Client: The target is a CYTH domain-containing protein from Meloidogyne.

Target sequence: MDNNKSICHKNNNNKIILKSFLPLFRFAQTKRYLSVKIKVNDEEEAMQWKLFSLTDSLGLVTTSEEIFYRVPKGQLKIRFAHPGKDIGELISISVQNSSIDHDSKSLGKFLHFFEARTSTLKEAGQFRHTLGLCLEELAIIRKKRKTFILGSVNFHLDIVDGLGTFLDIEIHPQEKNDKIDENKLFFKAQELLKQLNISTNSLLFYSSYLELFLRGEEKREESDESAFSDESVAT

Starting minibinder: GYEEEERTFDEFEAELLRRIASSGGKAKKDLEMYLDALRVFRRKFRRKVREGEFDKAMEIFNYMDDMLKEKLK

Folding the sequences together gives this model.
Amino acid sequence: MDNNKSICHKNNNNKIILKSFLPLFRFAQTKRYLSVKIKVNDEEEAMQWKLFSLTDSLGLVTTSEEIFYRVPKGQLKIRFAHPGKDIGELISISVQNSSIDHDSKSLGKFLHFFEARTSTLKEAGQFRHTLGLCLEELAIIRKKRKTFILGSVNFHLDIVDGLGTFLDIEIHPQEKNDKIDENKLFFKAQELLKQLNISTNSLLFYSSYLELFLRGEEKREESDESAFSDESVAT
Amino acid sequence: GYEEEERTFDEFEAELLRRIASSGGKAKKDLEMYLDALRVFRRKFRRKVREGEFDKAMEIFNYMDDMLKEKLK
């Protein structure tokens, strides 16, 4: 990971020039993937061993704080996942239209296709402050994440503050052609859910922890009947 | 090589089987989960040893050893 001590300790023309350009060069990555989220009640440890068995990972643990902004399109957040370092990630996420089956008994309504663009931020705290002058901070979501990797699949076992424990399965396309084969990703999701013996009753209709967080806020504000959104998940 | 580690795997398995035989309900289910995990740890440990990844093999073993000592005490 980058170390900024040389900027603080030395005044060198070559180092000054190089360090002055580093904040201007952000590394951006665009990822397209299918996601399914599963509520993991009191079975977190059992799920951890299933994932360890399925993968060659011991589970990489990260802790993050994500600040979500109210924006007119998509989802925008800053992720802080490097304790003690002023480094973050600016992430935009859009939900892609899917041609997957609309049958009410199909898994398709629980599977979400995302396009996410991630840019690394130096001085992320100041960037958050600047955005906060112009954009409303909609929510702050904190989680402890354990990640297991199997090829192009990421299994995230998440303990999300105030929301509970979840498994987020991200399936990335392997081919680099100009078209994502949605049916191939859908089939892979079905196979993984079967291998992990995950019931459809555990699947989340909502695609993000932000949605879950905001629904929890509505319930505390005396909007119990607004929870009929949960009834639509049952269909 | 690695006879001490294999003996430790044997000892954990024997202990788990003994506790399973004298337990029921949720306690028995938890112990059965640990036995399954132990067997997975052992298989992956042996694979890393065969592949010559000895540091990773010991990482797996020490993780298992620490975890089971805590859970079984």

Consultant: Nothing here comes from an assay; all structures and binding effects are predictions.

Client: Binder Met67, in helix 3, rests against target Trp49. How does M67Y stack up against the starting design?

Consultant: Roughly level in predicted binding, so the start remains the incumbent. Tyr67 keeps that contact and hydrogen-bonds to target Glu45 and Trp49, but binder Tyr34 loses its hold on Glu45. The gains and losses may cancel.

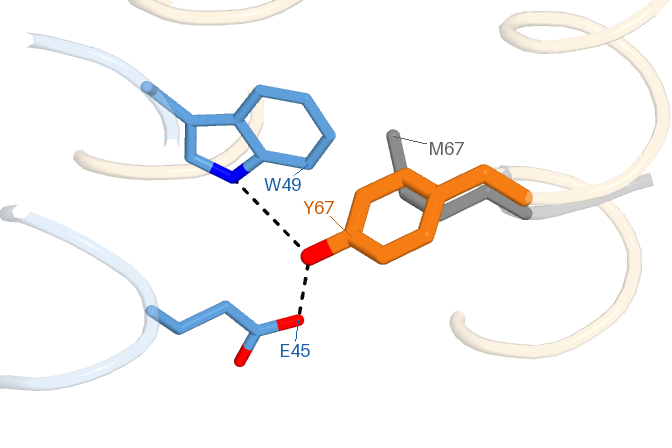
M67Y beside target Glu45 and Trp49, with the old side chain gray, the new one orange and target residues blue. Only one of the repeated predictions is pictured each time, with dashes for its possible hydrogen bonds; the text goes by what most predictions agree on, which may be fewer bonds.

Client: Binder Lys44, in helix 2, touches target Phe52 and Ser53, hydrogen-bonds to the Phe52 and Thr55 backbone, and forms a salt bridge with Asp56. Is K44R likely to gain or lose affinity?

Consultant: Likely to lose it, and the mutant has no reliable modelled placement. Arginine keeps the charge, but its broad, flat tip may fit poorly where lysine's small amine sits.

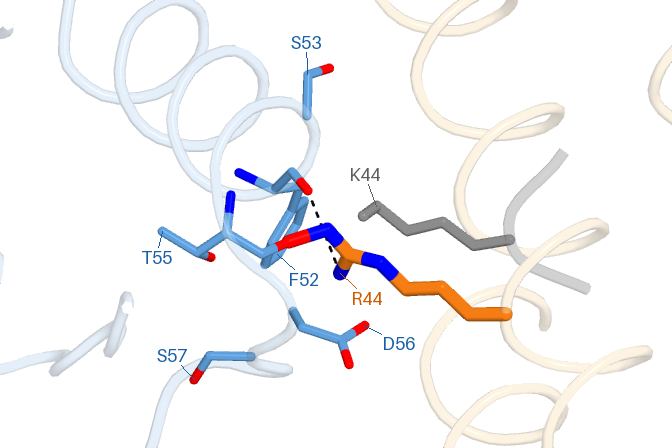
K44R with target Phe52, Ser53, Thr55 and Asp56.

Client: Binder Tyr34, in helix 2, leans on target Glu45 and hydrogen-bonds to it. Does Y34F make a better binder?

Consultant: No, a worse one in the predictions, with an uncertain binding position. Phenylalanine lacks the hydroxyl, which suggests that the bond to the carboxylate matters.

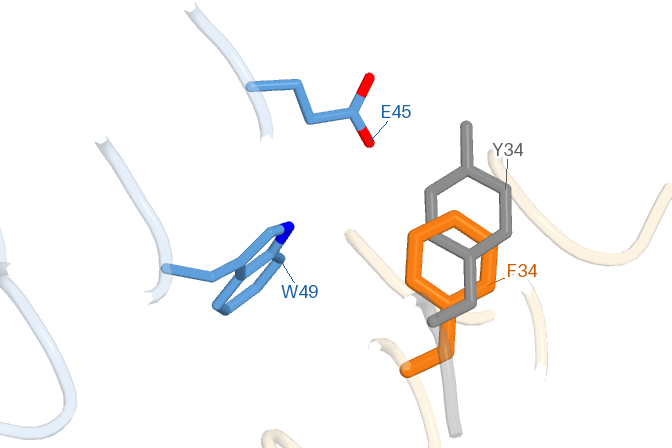
Y34F with target Glu45 and Trp49.

Client: Binder Ala37, in helix 2, touches target Trp49. Quick check on A37V: gain, loss or wash?

Consultant: A predicted gain, and this mutant becomes the incumbent. Val37 meets the same tryptophan, and its two extra methyl groups probably cover more of the ring.

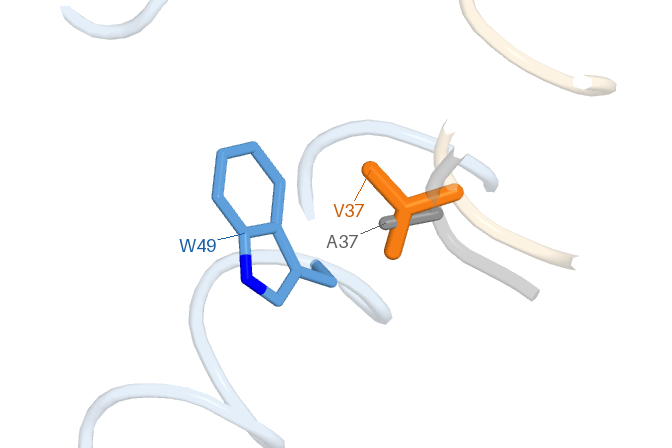
A37V with target Trp49.

Client: Binder Phe41, in helix 2, lies against target Trp49 and Phe52. Would F41Y tighten or loosen the grip?

Consultant: Loosen it greatly, by prediction, leaving no trustworthy arrangement of the complex. The added hydroxyl may be crowded, or lack a partner among those aromatic rings.

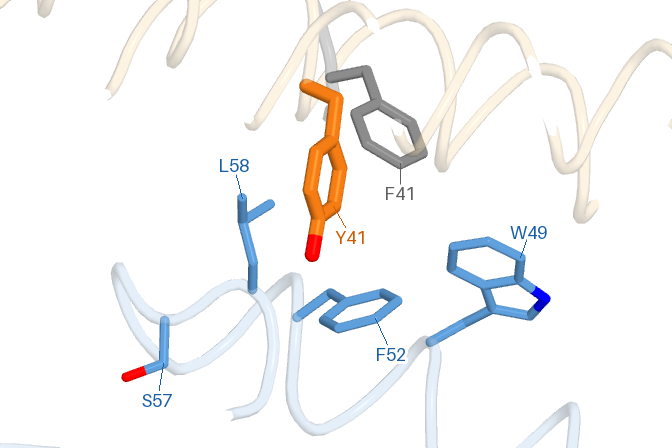
F41Y with target Trp49, Phe52, Ser57 and Leu58.

Client: Binder Val40, in helix 2, contacts target Phe52 and Ser53, while binder Glu59, in helix 3, contacts target Leu58. How does V40I/E59R compare with the incumbent?

Consultant: Behind it in predicted binding. Ile40 keeps both neighbours, whereas Arg59 only grazes Leu58. That weakened contact could contribute, but the two substitutions can't be judged separately.

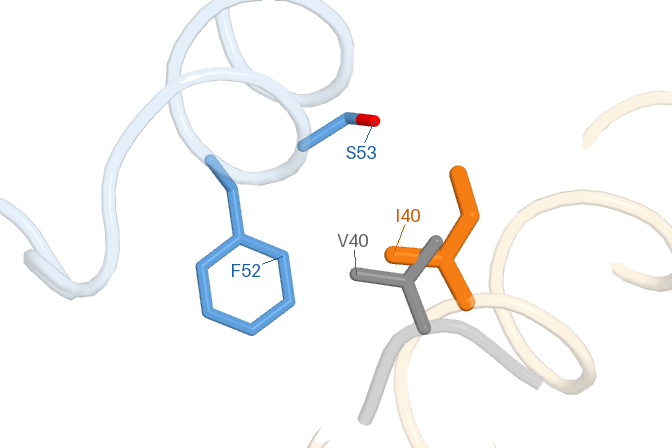
V40I, from V40I/E59R, with target Phe52 and Ser53.

Client: Is V40L, at that same spot against target Phe52 and Ser53, likely to gain or lose affinity?

Consultant: Likely to gain, making it the new incumbent. Leu40 keeps both contacts, and leucine's reach and comfort in helices may help. The interface also shifts: binder Phe41 reaches target Leu58, while binder Met33 leaves target Ala46 and Trp49.

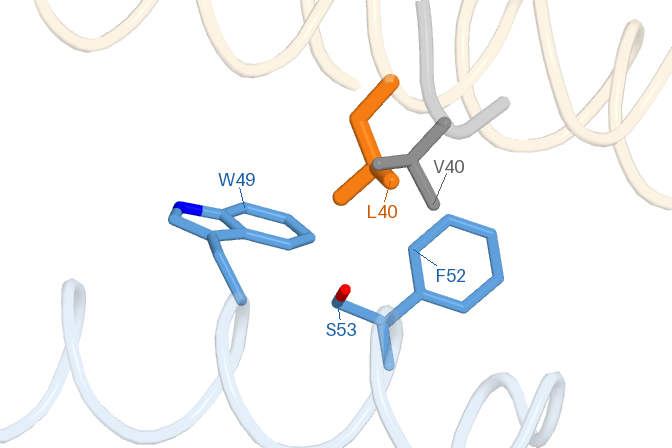
V40L with target Trp49, Phe52 and Ser53.

Client: In the incumbent, binder Tyr63 on helix 3 hydrogen-bonds to target Gln48 and lies against Trp49 and Leu58. Does Y63M improve binding?

Consultant: No, it is predicted to be far worse, and its docking is doubtful. Methionine is hydrophobic, but probably cannot replace both a broad ring and a hydrogen-bonding hydroxyl.

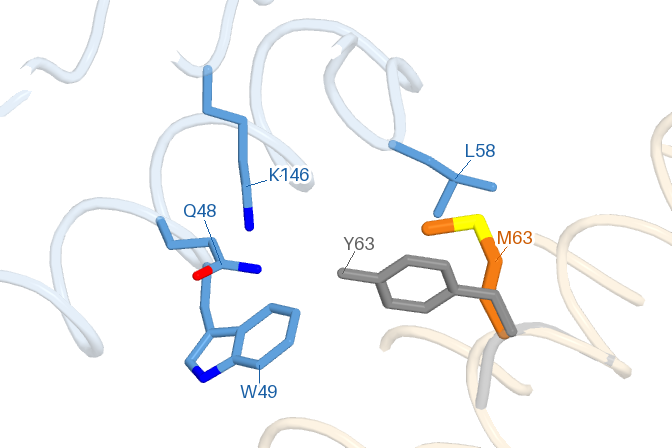
Y63M laid onto the earlier design's pose, with target Gln48, Trp49 and Leu58.

Client: Binder Leu40 touches target Phe52 and Ser53, and binder Tyr63 touches target Gln48, Trp49 and Leu58. L40F/Y63Q: gain, loss or wash?

Consultant: A large predicted loss, with no dependable binding geometry. Losing the tyrosine ring again is a plausible cause, though Phe40 could also be too bulky.

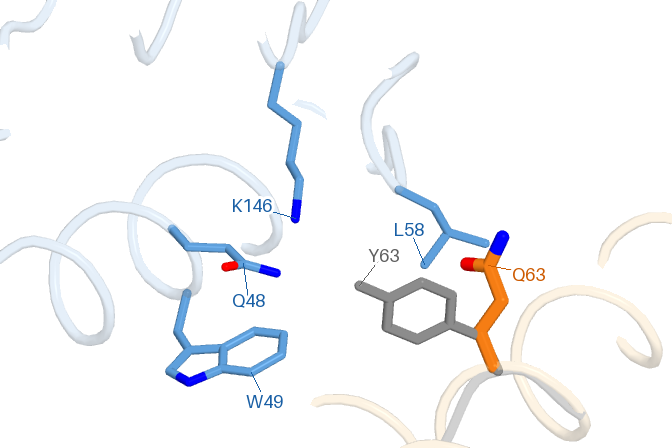
Y63Q, from L40F/Y63Q, laid onto the earlier design's pose, with target Gln48, Trp49 and Leu58.

Client: Binder Glu53, in a loop, has no lasting target contact, and binder Ile60, in helix 3, just brushes target Phe52. Would E53K/I60F tighten or loosen the grip?

Consultant: Tighten it greatly, the predictions say, so the incumbent now carries both. Phe60 nestles against target Phe52, Asp56 and Leu58, while Lys53 makes no consistent contact. The ring plausibly fills an underused patch, but neither substitution appears alone, and the charge reversal could contribute.

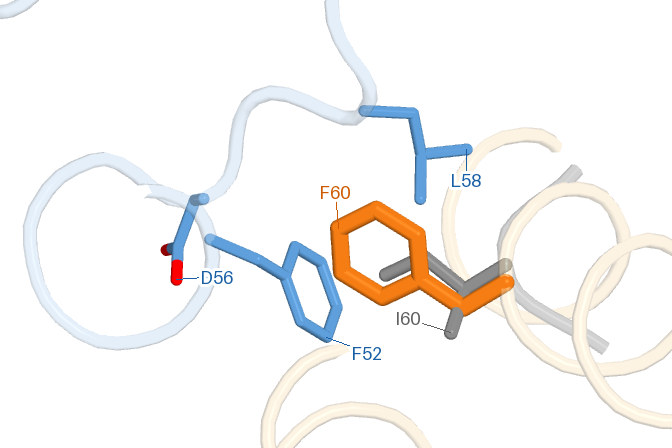
I60F, from E53K/I60F, with target Phe52, Asp56 and Leu58.

Client: Binder Val37 touches target Trp49, and binder Phe60 touches target Phe52, Asp56 and Leu58. How does V37L/F60Y stack up?

Consultant: Far behind the incumbent in predicted binding. Leu37 still meets Trp49, and Tyr60 meets Phe52 and Leu58 and hydrogen-bonds to the Asp56 backbone. However, binder Met33 and Tyr34 both lose target Glu45. Extra bulk at either site may lever that end of helix 2 away.

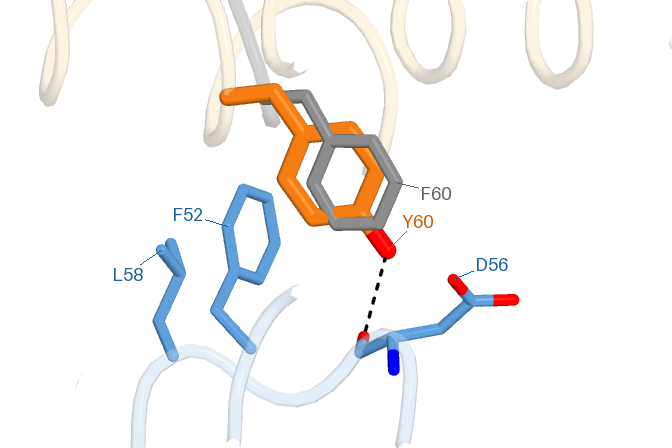
F60Y, from V37L/F60Y, with target Phe52, Asp56 and Leu58.

Client: Binder Lys44 now touches target Phe52, Ser53 and Asp56, bonding to the Ser53 backbone and pairing with Asp56's charge. Should K44E gain or lose affinity?

Consultant: It is expected to lose a great deal, and the mutant can't be placed with confidence. Glutamate presumably repels Asp56, and it cannot donate a hydrogen bond to the backbone.

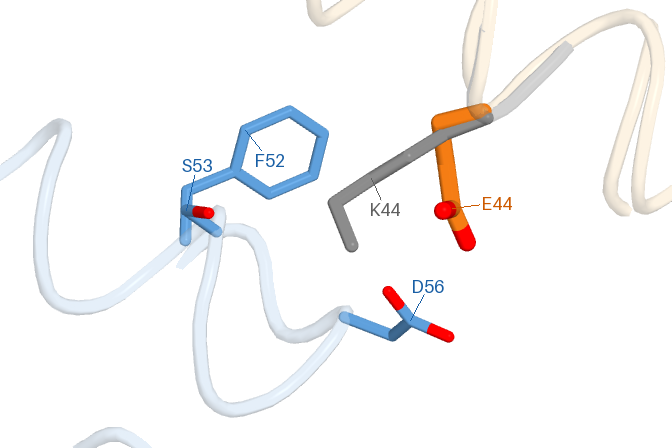
K44E laid onto the earlier design's pose, with target Phe52, Ser53 and Asp56.

Client: Binder Arg47, in helix 2, also forms a salt bridge with target Asp56. Does R47E make a better binder?

Consultant: No, it's about the same by prediction, and the incumbent stays. Glu47 puts a like charge near Asp56, so the contacts don't explain the tie. Perhaps water screens this position.

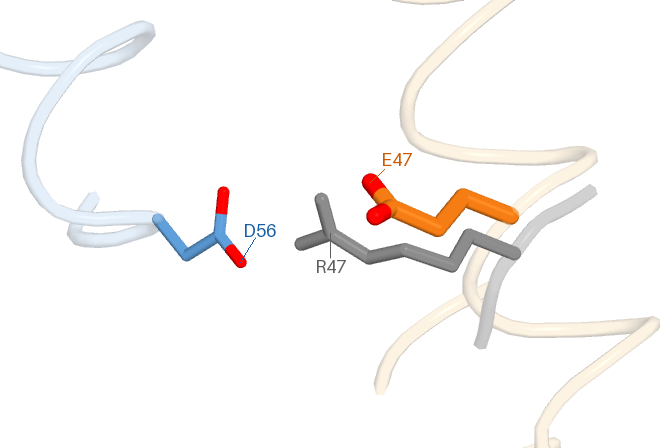
R47E with target Asp56.

Client: Binder Phe41 sits among target Trp49, Phe52 and Leu58. F41K: gain, loss or wash?

Consultant: A heavy predicted loss, with no clear binding mode. Lysine gives up the ring and would probably bury a charge in hydrophobic surroundings.

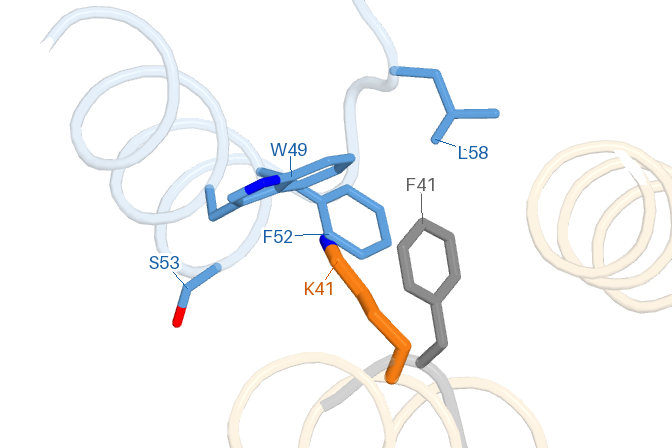
F41K laid onto the earlier design's pose, with target Trp49, Phe52, Ser53 and Leu58.

Client: Would K44D, replacing the binder lysine that meets target Phe52, Ser53 and Asp56, tighten or loosen the grip?

Consultant: Loosen it sharply in the predictions, and the placement is unreliable. Aspartate is both short and negative. Since arginine also falls behind, this site seems to need lysine's shape as well as its charge.

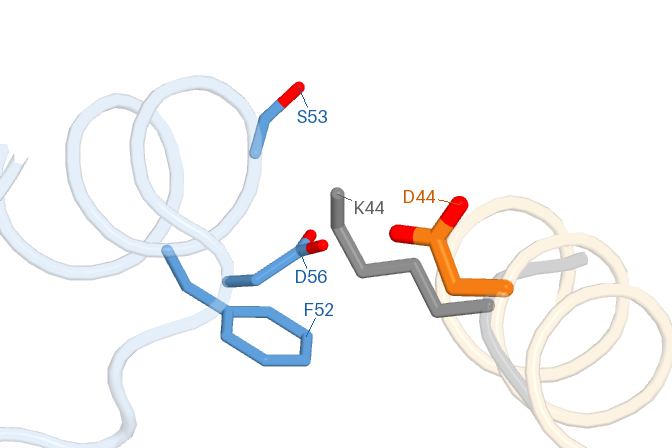
K44D laid onto the earlier design's pose, with target Phe52, Ser53 and Asp56.

Client: How does F41W compare, replacing the binder ring that touches target Trp49, Phe52 and Leu58?

Consultant: Far behind the incumbent in predicted binding, without a settled position on the target. Taken with tyrosine and lysine, this suggests a snug, nonpolar pocket sized for phenylalanine.

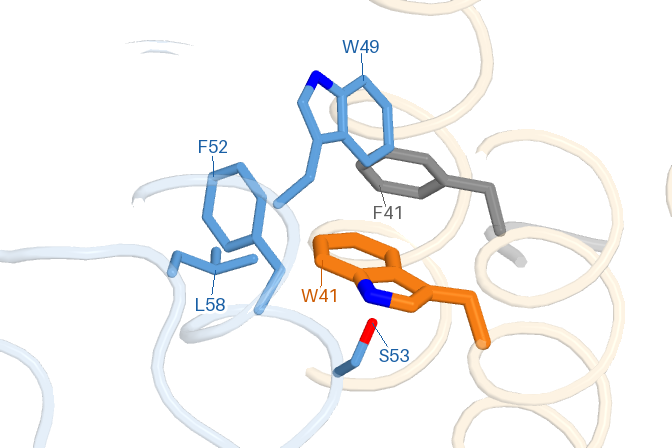
F41W with target Trp49, Phe52, Ser53 and Leu58.

Client: Binder Val37 rests on target Trp49, and binder Lys71, in helix 3, forms a salt bridge with target Glu45. Is V37D/K71R likely to gain or lose affinity?

Consultant: Likely to lose a lot, and the modelled complex is too uncertain to read contacts from. A carboxylate against the tryptophan is the more obvious suspect, but Arg71 may share the blame.

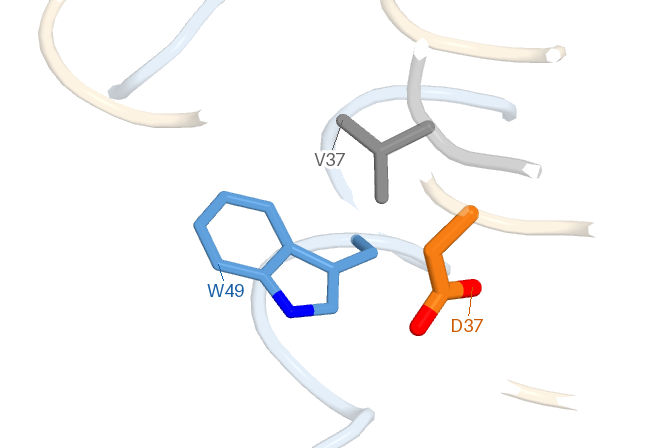
V37D, from V37D/K71R, with target Trp49.

Client: Which design comes out best overall?

Consultant: The one carrying A37V/V40L/E53K/I60F. It is predicted to bind far better than the start, with a confidently modelled interface.

Final sequence: GYEEEERTFDEFEAELLRRIASSGGKAKKDLEMYLDVLRLFRRKFRRKVREGKFDKAMEFFNYMDDMLKEKLK

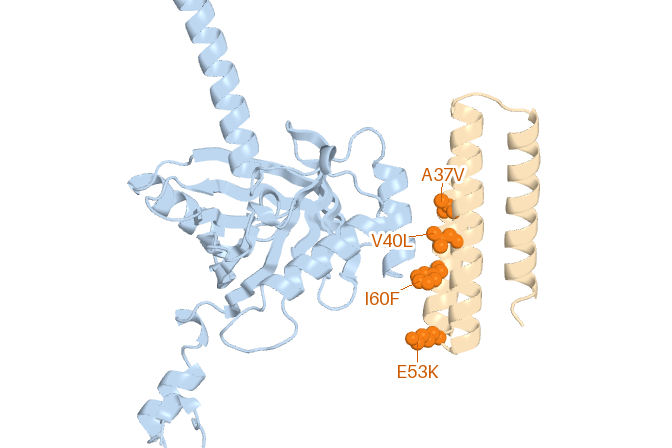
The final complex, with the target pale blue, the binder pale orange and side chains that differ from the start as orange spheres.

Client: What does this target want from a binder?

Consultant: The predictions favor close hydrophobic cover of target Trp49, Phe52 and Leu58. On binder helix 2, that means a compact valine at 37, leucine at 40 and phenylalanine at 41. On helix 3, it means tyrosine at 63, which also bonds to target Gln48, and probably phenylalanine at 60, though that arrives together with Lys53.

Around this core, they favor binder Tyr34's hydroxyl for target Glu45 and binder Lys44 for target Asp56 and the nearby backbone. Binder positions 47 and 67 look more forgiving, each tolerating the one substitution tried.

They argue against larger or more polar side chains at binder position 41, arginine or an acid at 44, and giving up the tyrosines at 34 and 63. An acid at 37 is suspect too, on evidence from a double mutant. A new hydrogen bond alone is no sign of better predicted binding, since contacts elsewhere can be lost along with it.